The target is a four helix bundle protein from Flavobacteriales.

Target sequence: MHNCKELTIWLDSFEIAKVVYDYSAHIPQKEDYGLISQMRRCSVSVPSNIAEGASRSSDKNFCRFLEIVLGSSFELQTQIELSQELFKIEYAMIDELYLKLTKNQKMIRSLINKLRL

Starting minibinder sequence: SGELLRALRAAGATTPEEIKEVVVRELQGNADPIEAFADLIRYIRERGGDAEDAFEIFFEAYREAQQ

Folding the sequences together gives this model.
Amino acid sequence: MHNCKELTIWLDSFEIAKVVYDYSAHIPQKEDYGLISQMRRCSVSVPSNIAEGASRSSDKNFCRFLEIVLGSSFELQTQIELSQELFKIEYAMIDELYLKLTKNQKMIRSLINKLRL
Amino acid sequence: SGELLRALRAAGATTPEEIKEVVVRELQGNADPIEAFADLIRYIRERGGDAEDAFEIFFEAYREAQQ
């Protein structure tokens, strides 16, 4: 069983992945095996590594999973920004998506700091 | 815990639909969703799939279990 912060971080990351699948469907189909595929993979990596780290790891190993998560989250954010610049995609919830990403990153960083004590 | 992993193996679930049905049942039985997702990832990887395959199945199962 996981504490409230771990559940919240995981649920938020899972929700972000769902939004990314919706957002990426607006990217031109020629990117199916480029930005679309890469973006979806990064978005799924976040809740996947949180789940694996939380379920099987000591605090030290969980921190290592969470560092991978932060890397994937920043890469995802960069891919979203790039797709916006390249294709000028109009997406009604784009500001909300960025807010969810930065909030999730901050909460993950906070959890890492707490686990390192 | 490995509860979902054991349930999947016991059912012999092979198709995405069969796997989803087991996941729905376990979530409705109050399985911890974080542990269940980790178990599903492991099961799918054992069968040559990846985390994206697991995510797609789990997304549908999680939504269905809340109905």

All structures and binding outcomes described here are computed, not measured.

The first variant, F55L, is a large predicted loss against the starting design. In binder helix 4, the phenylalanine ring lies against target F14, A17, K18, Y21 and V44. Leucine keeps only F14 and V44, while binder E52 loses its hold on target R41 and binder F37 loses target S48. The smaller side chain probably cannot fill this broad patch, and the starting design remains the running best.

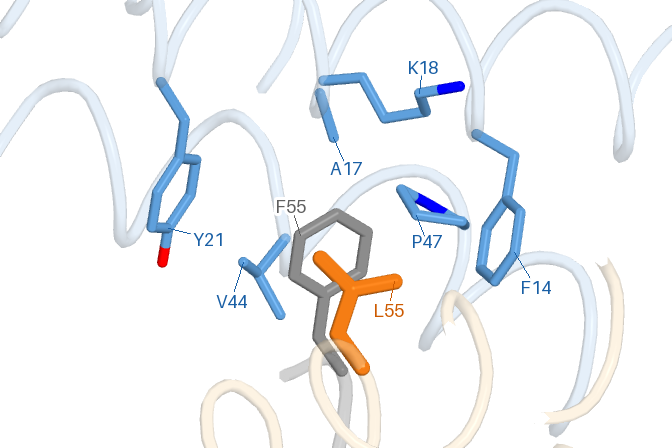
F55L near target F14, A17, K18, Y21 and V44, with the old side chain in gray, the new one in orange and target residues in blue. Dashes in these pictures mark polar contacts in a single prediction; a bond that most other predictions lack is treated as absent in the text.

F59L, a turn further along helix 4, comes out ahead in the prediction. Both side chains rest against target F14 and K18, so leucine is enough to cover this spot. Binder E52 also gains a salt bridge with target R41, which may reflect a better seating of the helix. The variant becomes the running best.

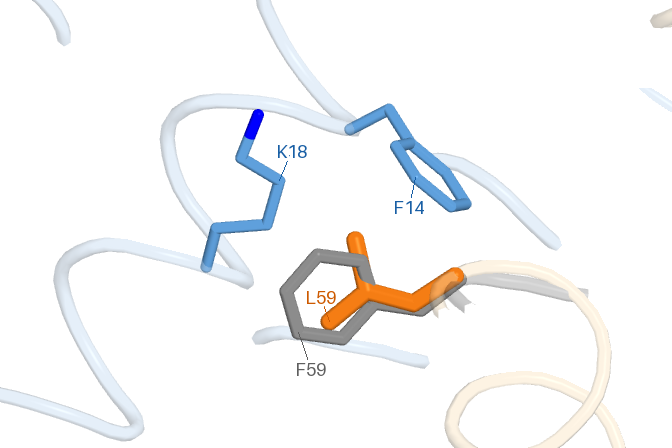
F59L beside target F14 and K18.

A38G is expected to hurt. The alanine methyl group in binder helix 3 sits against target A51, which glycine hardly reaches. Losing that small hydrophobic contact could explain the result, as could glycine's lower preference for a helix. Alanine stays.

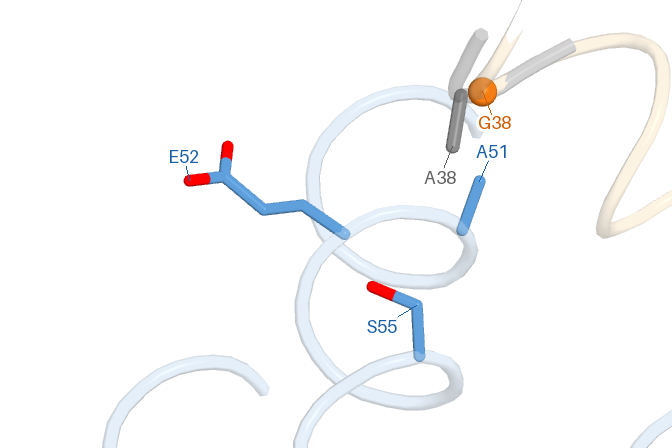
A38G with target A51, E52 and S55.

F37L is far inferior by the score. From helix 3, the binder's phenylalanine contacts target W10, F14, P47 and S48. Leucine keeps W10 and picks up A51 but lets go of the rest. Some contacts form elsewhere, yet binder F55 loses target K18 and Y21. This suggests that the ring both fills its own site and helps position the neighboring helix, and it is retained.

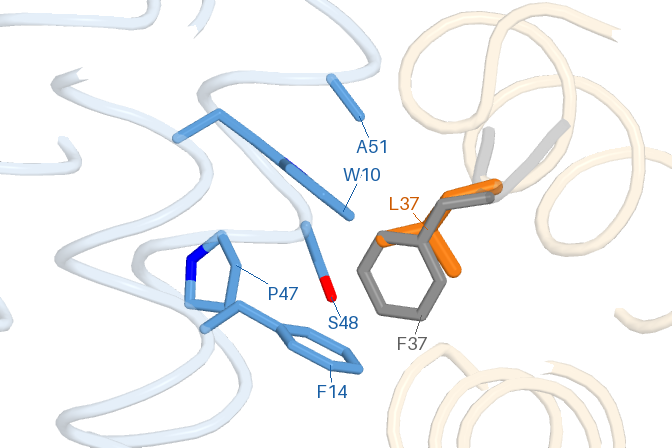
F37L among target W10, F14, P47, S48 and A51.

With A31P, the prediction is essentially unchanged. The position is in the binder loop before helix 3, and neither residue makes a lasting contact with the target. A hydrogen bond appears between binder E56 and target Y21 without any evident benefit, so proline is not carried forward.

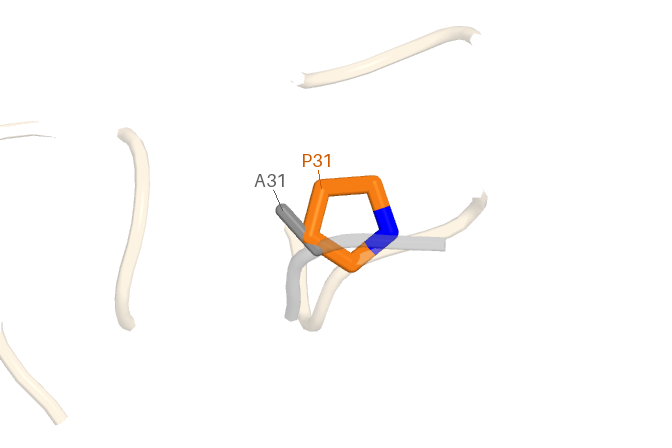
A31P in the binder loop, with no target residue close enough to draw.

E56L is computed to be favorable. Glutamate at this helix 4 position leans on target Y21, and leucine does the same. The likely difference is chemical, since a nonpolar side chain can cover a tyrosine ring without the cost of pulling a charge away from water. Binder E52 also gains a hydrogen bond to target Y21. The running best is now F59L/E56L.

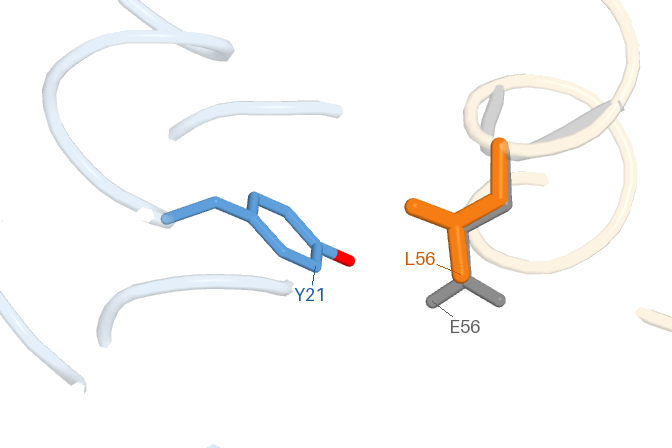
E56L next to target Y21.

E35Q comes out level with the running best. In binder helix 3, glutamate touches target H2 and hydrogen bonds to target S55. Glutamine keeps the bond and gives up the H2 contact, while binder D32 gains a hydrogen bond to that histidine. The negative charge seems dispensable, but the change is not adopted.

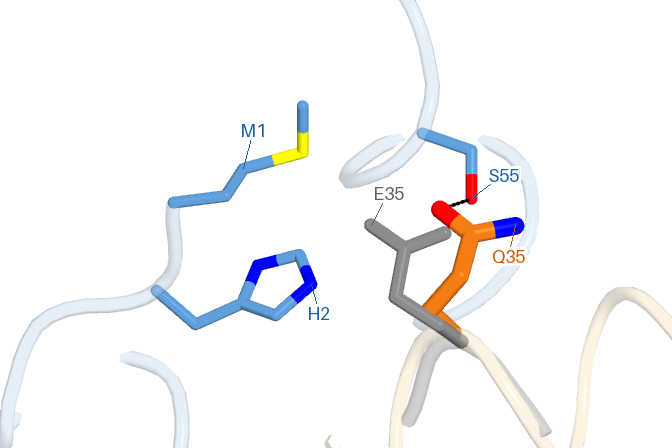
E35Q with target M1, H2 and S55.

I41Q, also in helix 3, is neither a predicted gain nor a loss. Isoleucine rests against target S48, and glutamine adds hydrogen bonds to that serine's side chain and backbone. Meanwhile, binder F37 loses target P47 and binder F55 loses target K18. The new bonds may only repay the lost packing and the cost of taking an amide out of water. Isoleucine remains.

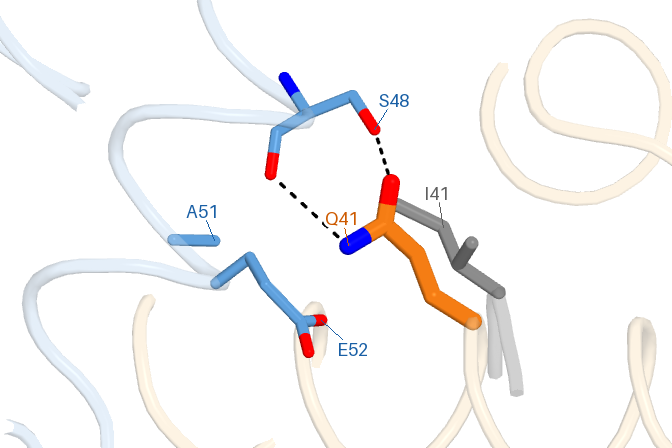
I41Q near target S48, A51 and E52.

Changing the binder's helix 4 glutamate, E52L, is computed to be strongly unfavorable. Glutamate hydrogen bonds to target Y21 and lies along target R41 and V44, whereas leucine only grazes V44. A site bordered by a tyrosine hydroxyl and an arginine plausibly favors a carboxylate, whose polar interactions leucine cannot replace. The change is dropped.

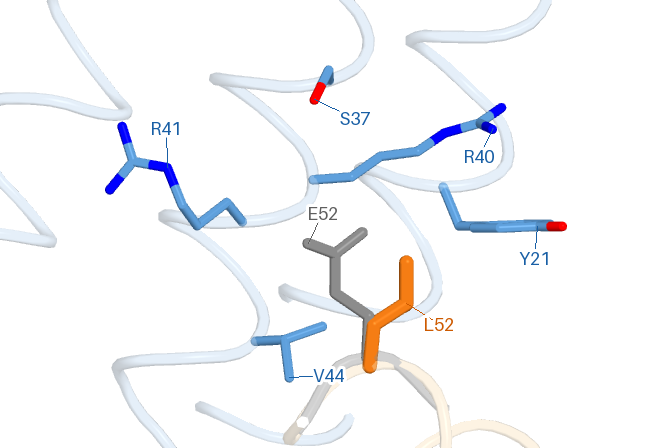
Binder E52L with target Y21, R40, R41 and V44.

L59Y makes no appreciable difference to the prediction. Tyrosine meets target F14 and K18, just as leucine and the original phenylalanine do. The contacts do not explain why leucine comes out ahead of one aromatic residue and level with another, so a simple rule against rings here would not fit. The running best keeps leucine.

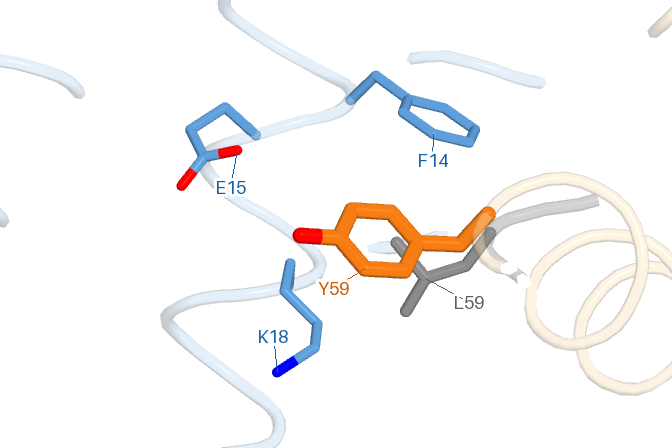
L59Y beside target F14, E15 and K18.

Y62M, toward the end of binder helix 4, is superior by the score. Tyrosine only brushes target L11, while methionine settles against target F14. A flexible side chain may be easier to accommodate here than a bulky ring that contributes little. The predicted gain comes even though binder R63 moves near the similarly charged target K18, and the running best becomes F59L/E56L/Y62M.

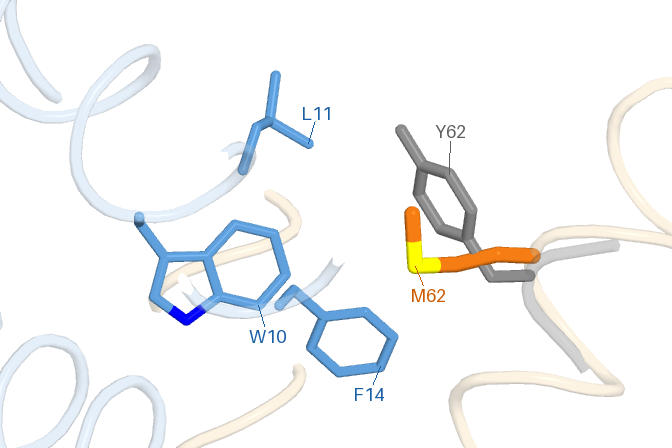
Y62M with target W10, L11 and F14.

F55I falls far behind in the prediction. Phenylalanine spans target F14, A17, K18, Y21 and V44, but with isoleucine the binder cannot be placed reliably, so there are no new contacts to compare. A smaller, beta-branched side chain is presumably a poor substitute for the broad ring in this helix. Phenylalanine is kept.

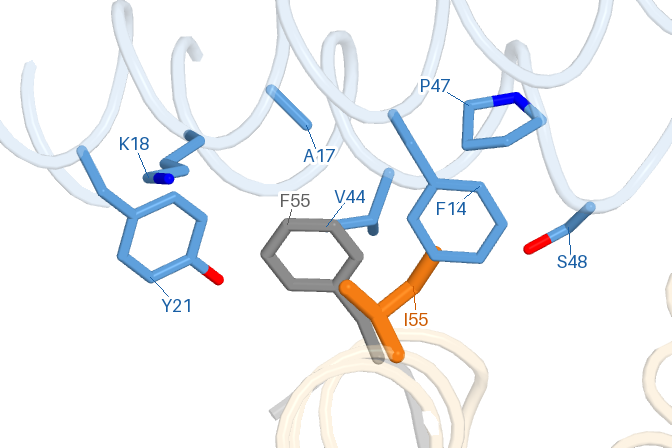
F55I among target F14, A17, K18, Y21 and V44.

D32Y ties with the running best by the score. In the loop before helix 3, the binder's aspartate hydrogen bonds to the backbone of target H2. Tyrosine instead lies against target H2 and L7, and binder I34 shifts from target H2 to E6. This looks like an even exchange of a polar bond for packing, and it is not taken up.

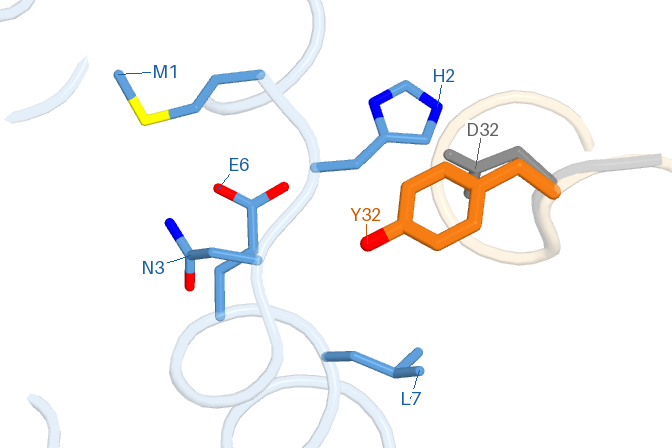
D32Y near target M1, H2, N3, E6 and L7.

Binder E52Y brings a large predicted loss. In the running best, glutamate forms a salt bridge with target R41, hydrogen bonds to target Y21, and lies against R41 and V44. Tyrosine merely rests on Y21. Together with the leucine result, this suggests that neither hydrophobic bulk nor a hydroxyl replaces the carboxylate, so glutamate stays.

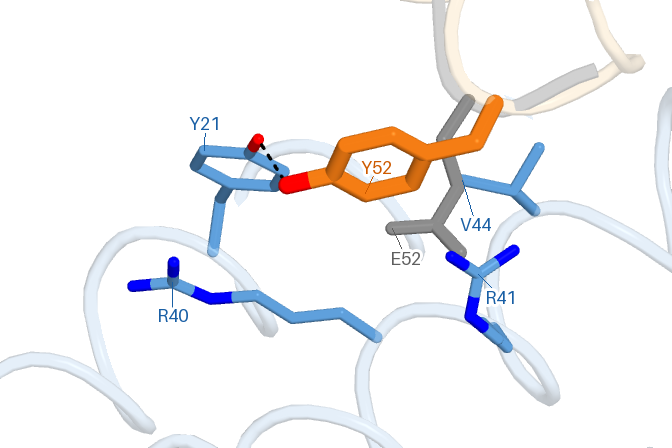
Binder E52Y with target Y21, R40, R41 and V44.

D32T is computed to be neutral. Threonine loses the aspartate's bond to the backbone of target H2 and finds no steady partner, and binder I34 also parts from H2. Binder R63 moves away from target K18, which might compensate. With tyrosine tolerated too, the backbone bond appears to matter little. The running best is unchanged.

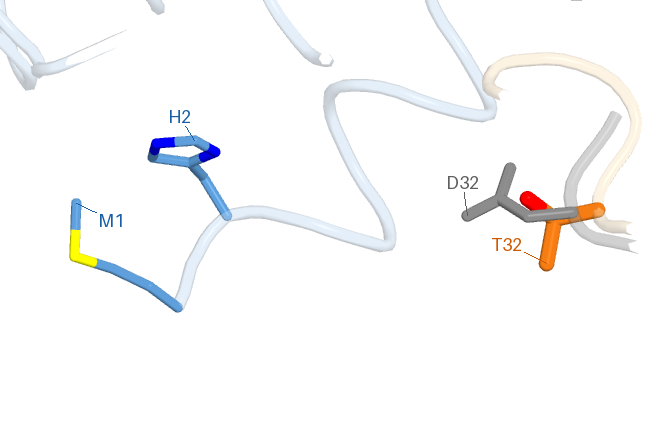
D32T beside target M1 and H2.

I34W, near the start of binder helix 3, comes out behind in the prediction. Isoleucine fits among target H2, L7, W10 and A51. Tryptophan loses A51 but extends to target E6, I50 and A54. Elsewhere, binder F58 loses target W10 and binder E52 loses its bond to target Y21. The larger ring may gain its local contacts by disturbing helix 4, and the change is set aside.

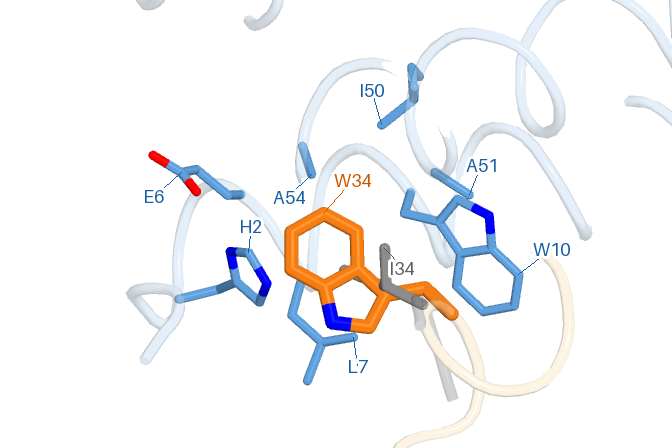
I34W among target H2, E6, L7, W10, I50, A51 and A54.

F37L, now made on F59L/E56L/Y62M, is expected to hurt badly. As before, leucine holds target W10 and gains A51 while giving up F14, P47 and S48. Binder E52 also stops lying against target R41, and binder F55 loses target K18. The changes in helix 4 evidently do not make up for the missing ring, so phenylalanine remains.

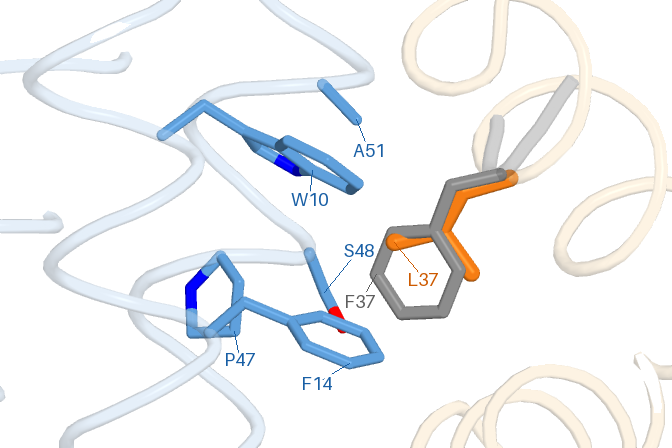
F37L with target W10, F14, P47, S48 and A51.

F55H is inferior by the score, and by a wide margin. Phenylalanine covers target F14, A17, K18, Y21 and V44, whereas the histidine variant yields no dependable arrangement of the complex. Histidine is aromatic but smaller and more polar. Taken with the leucine and isoleucine results, this suggests that the patch needs a side chain that is both broad and hydrophobic. The change is not carried forward.

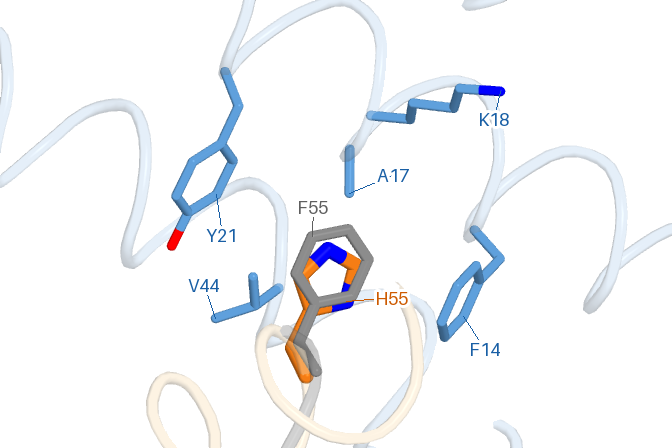
F55H among target F14, A17, K18, Y21 and V44.

M62A leaves the prediction about where it was. Alanine loses methionine's contact with target F14, binder E52 loses its bond to target Y21, and binder R63 is no longer close to target K18. Since alanine does about as well without a steady target contact, the earlier gain may owe more to removing tyrosine than to adding methionine. The running best keeps methionine.

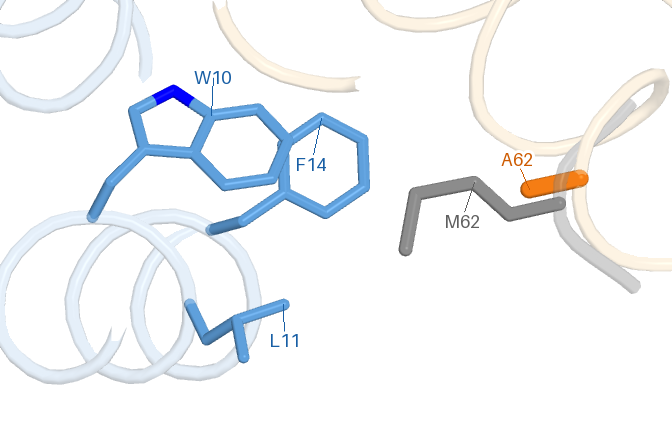
M62A with target W10, L11 and F14.

The best design overall is F59L/E56L/Y62M, with all its changes in helix 4. It comes out far ahead of the starting design in the prediction, and its interface is modelled with confidence.

Final minibinder sequence: SGELLRALRAAGATTPEEIKEVVVRELQGNADPIEAFADLIRYIRERGGDAEDAFLIFLEAMREAQQ

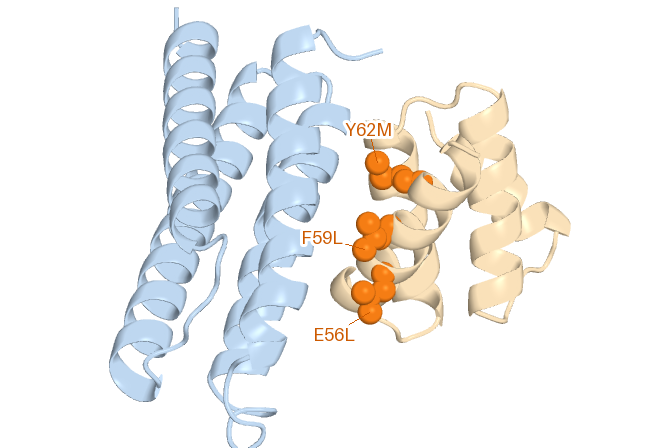
The final complex, with the target in pale blue, the binder in pale orange and the side chains changed by F59L/E56L/Y62M as orange spheres.

Against this target, the predictions favor a binder anchored by two phenylalanines and a glutamate. Binder F37 sits among target W10, F14, P47 and S48, binder F55 spans target F14, A17, K18, Y21 and V44, and binder E52 offers its carboxylate to target R41 and Y21. Around these anchors, small or medium nonpolar side chains fare well: isoleucine at 34 by target L7 and W10, alanine at 38 against target A51, leucine at 56 on target Y21, and methionine or alanine at 62. At binder position 59, leucine is favored over phenylalanine, though tyrosine does about as well as leucine. Binder positions 31, 32, 35 and 41 tolerate the changes tried.

The changes to avoid most, by these predictions, are leucine at binder position 37, smaller or more polar residues at 55, and leucine or tyrosine in place of the acid at 52. Tryptophan at 34 and glycine at 38 are also expected to hurt, though less severely.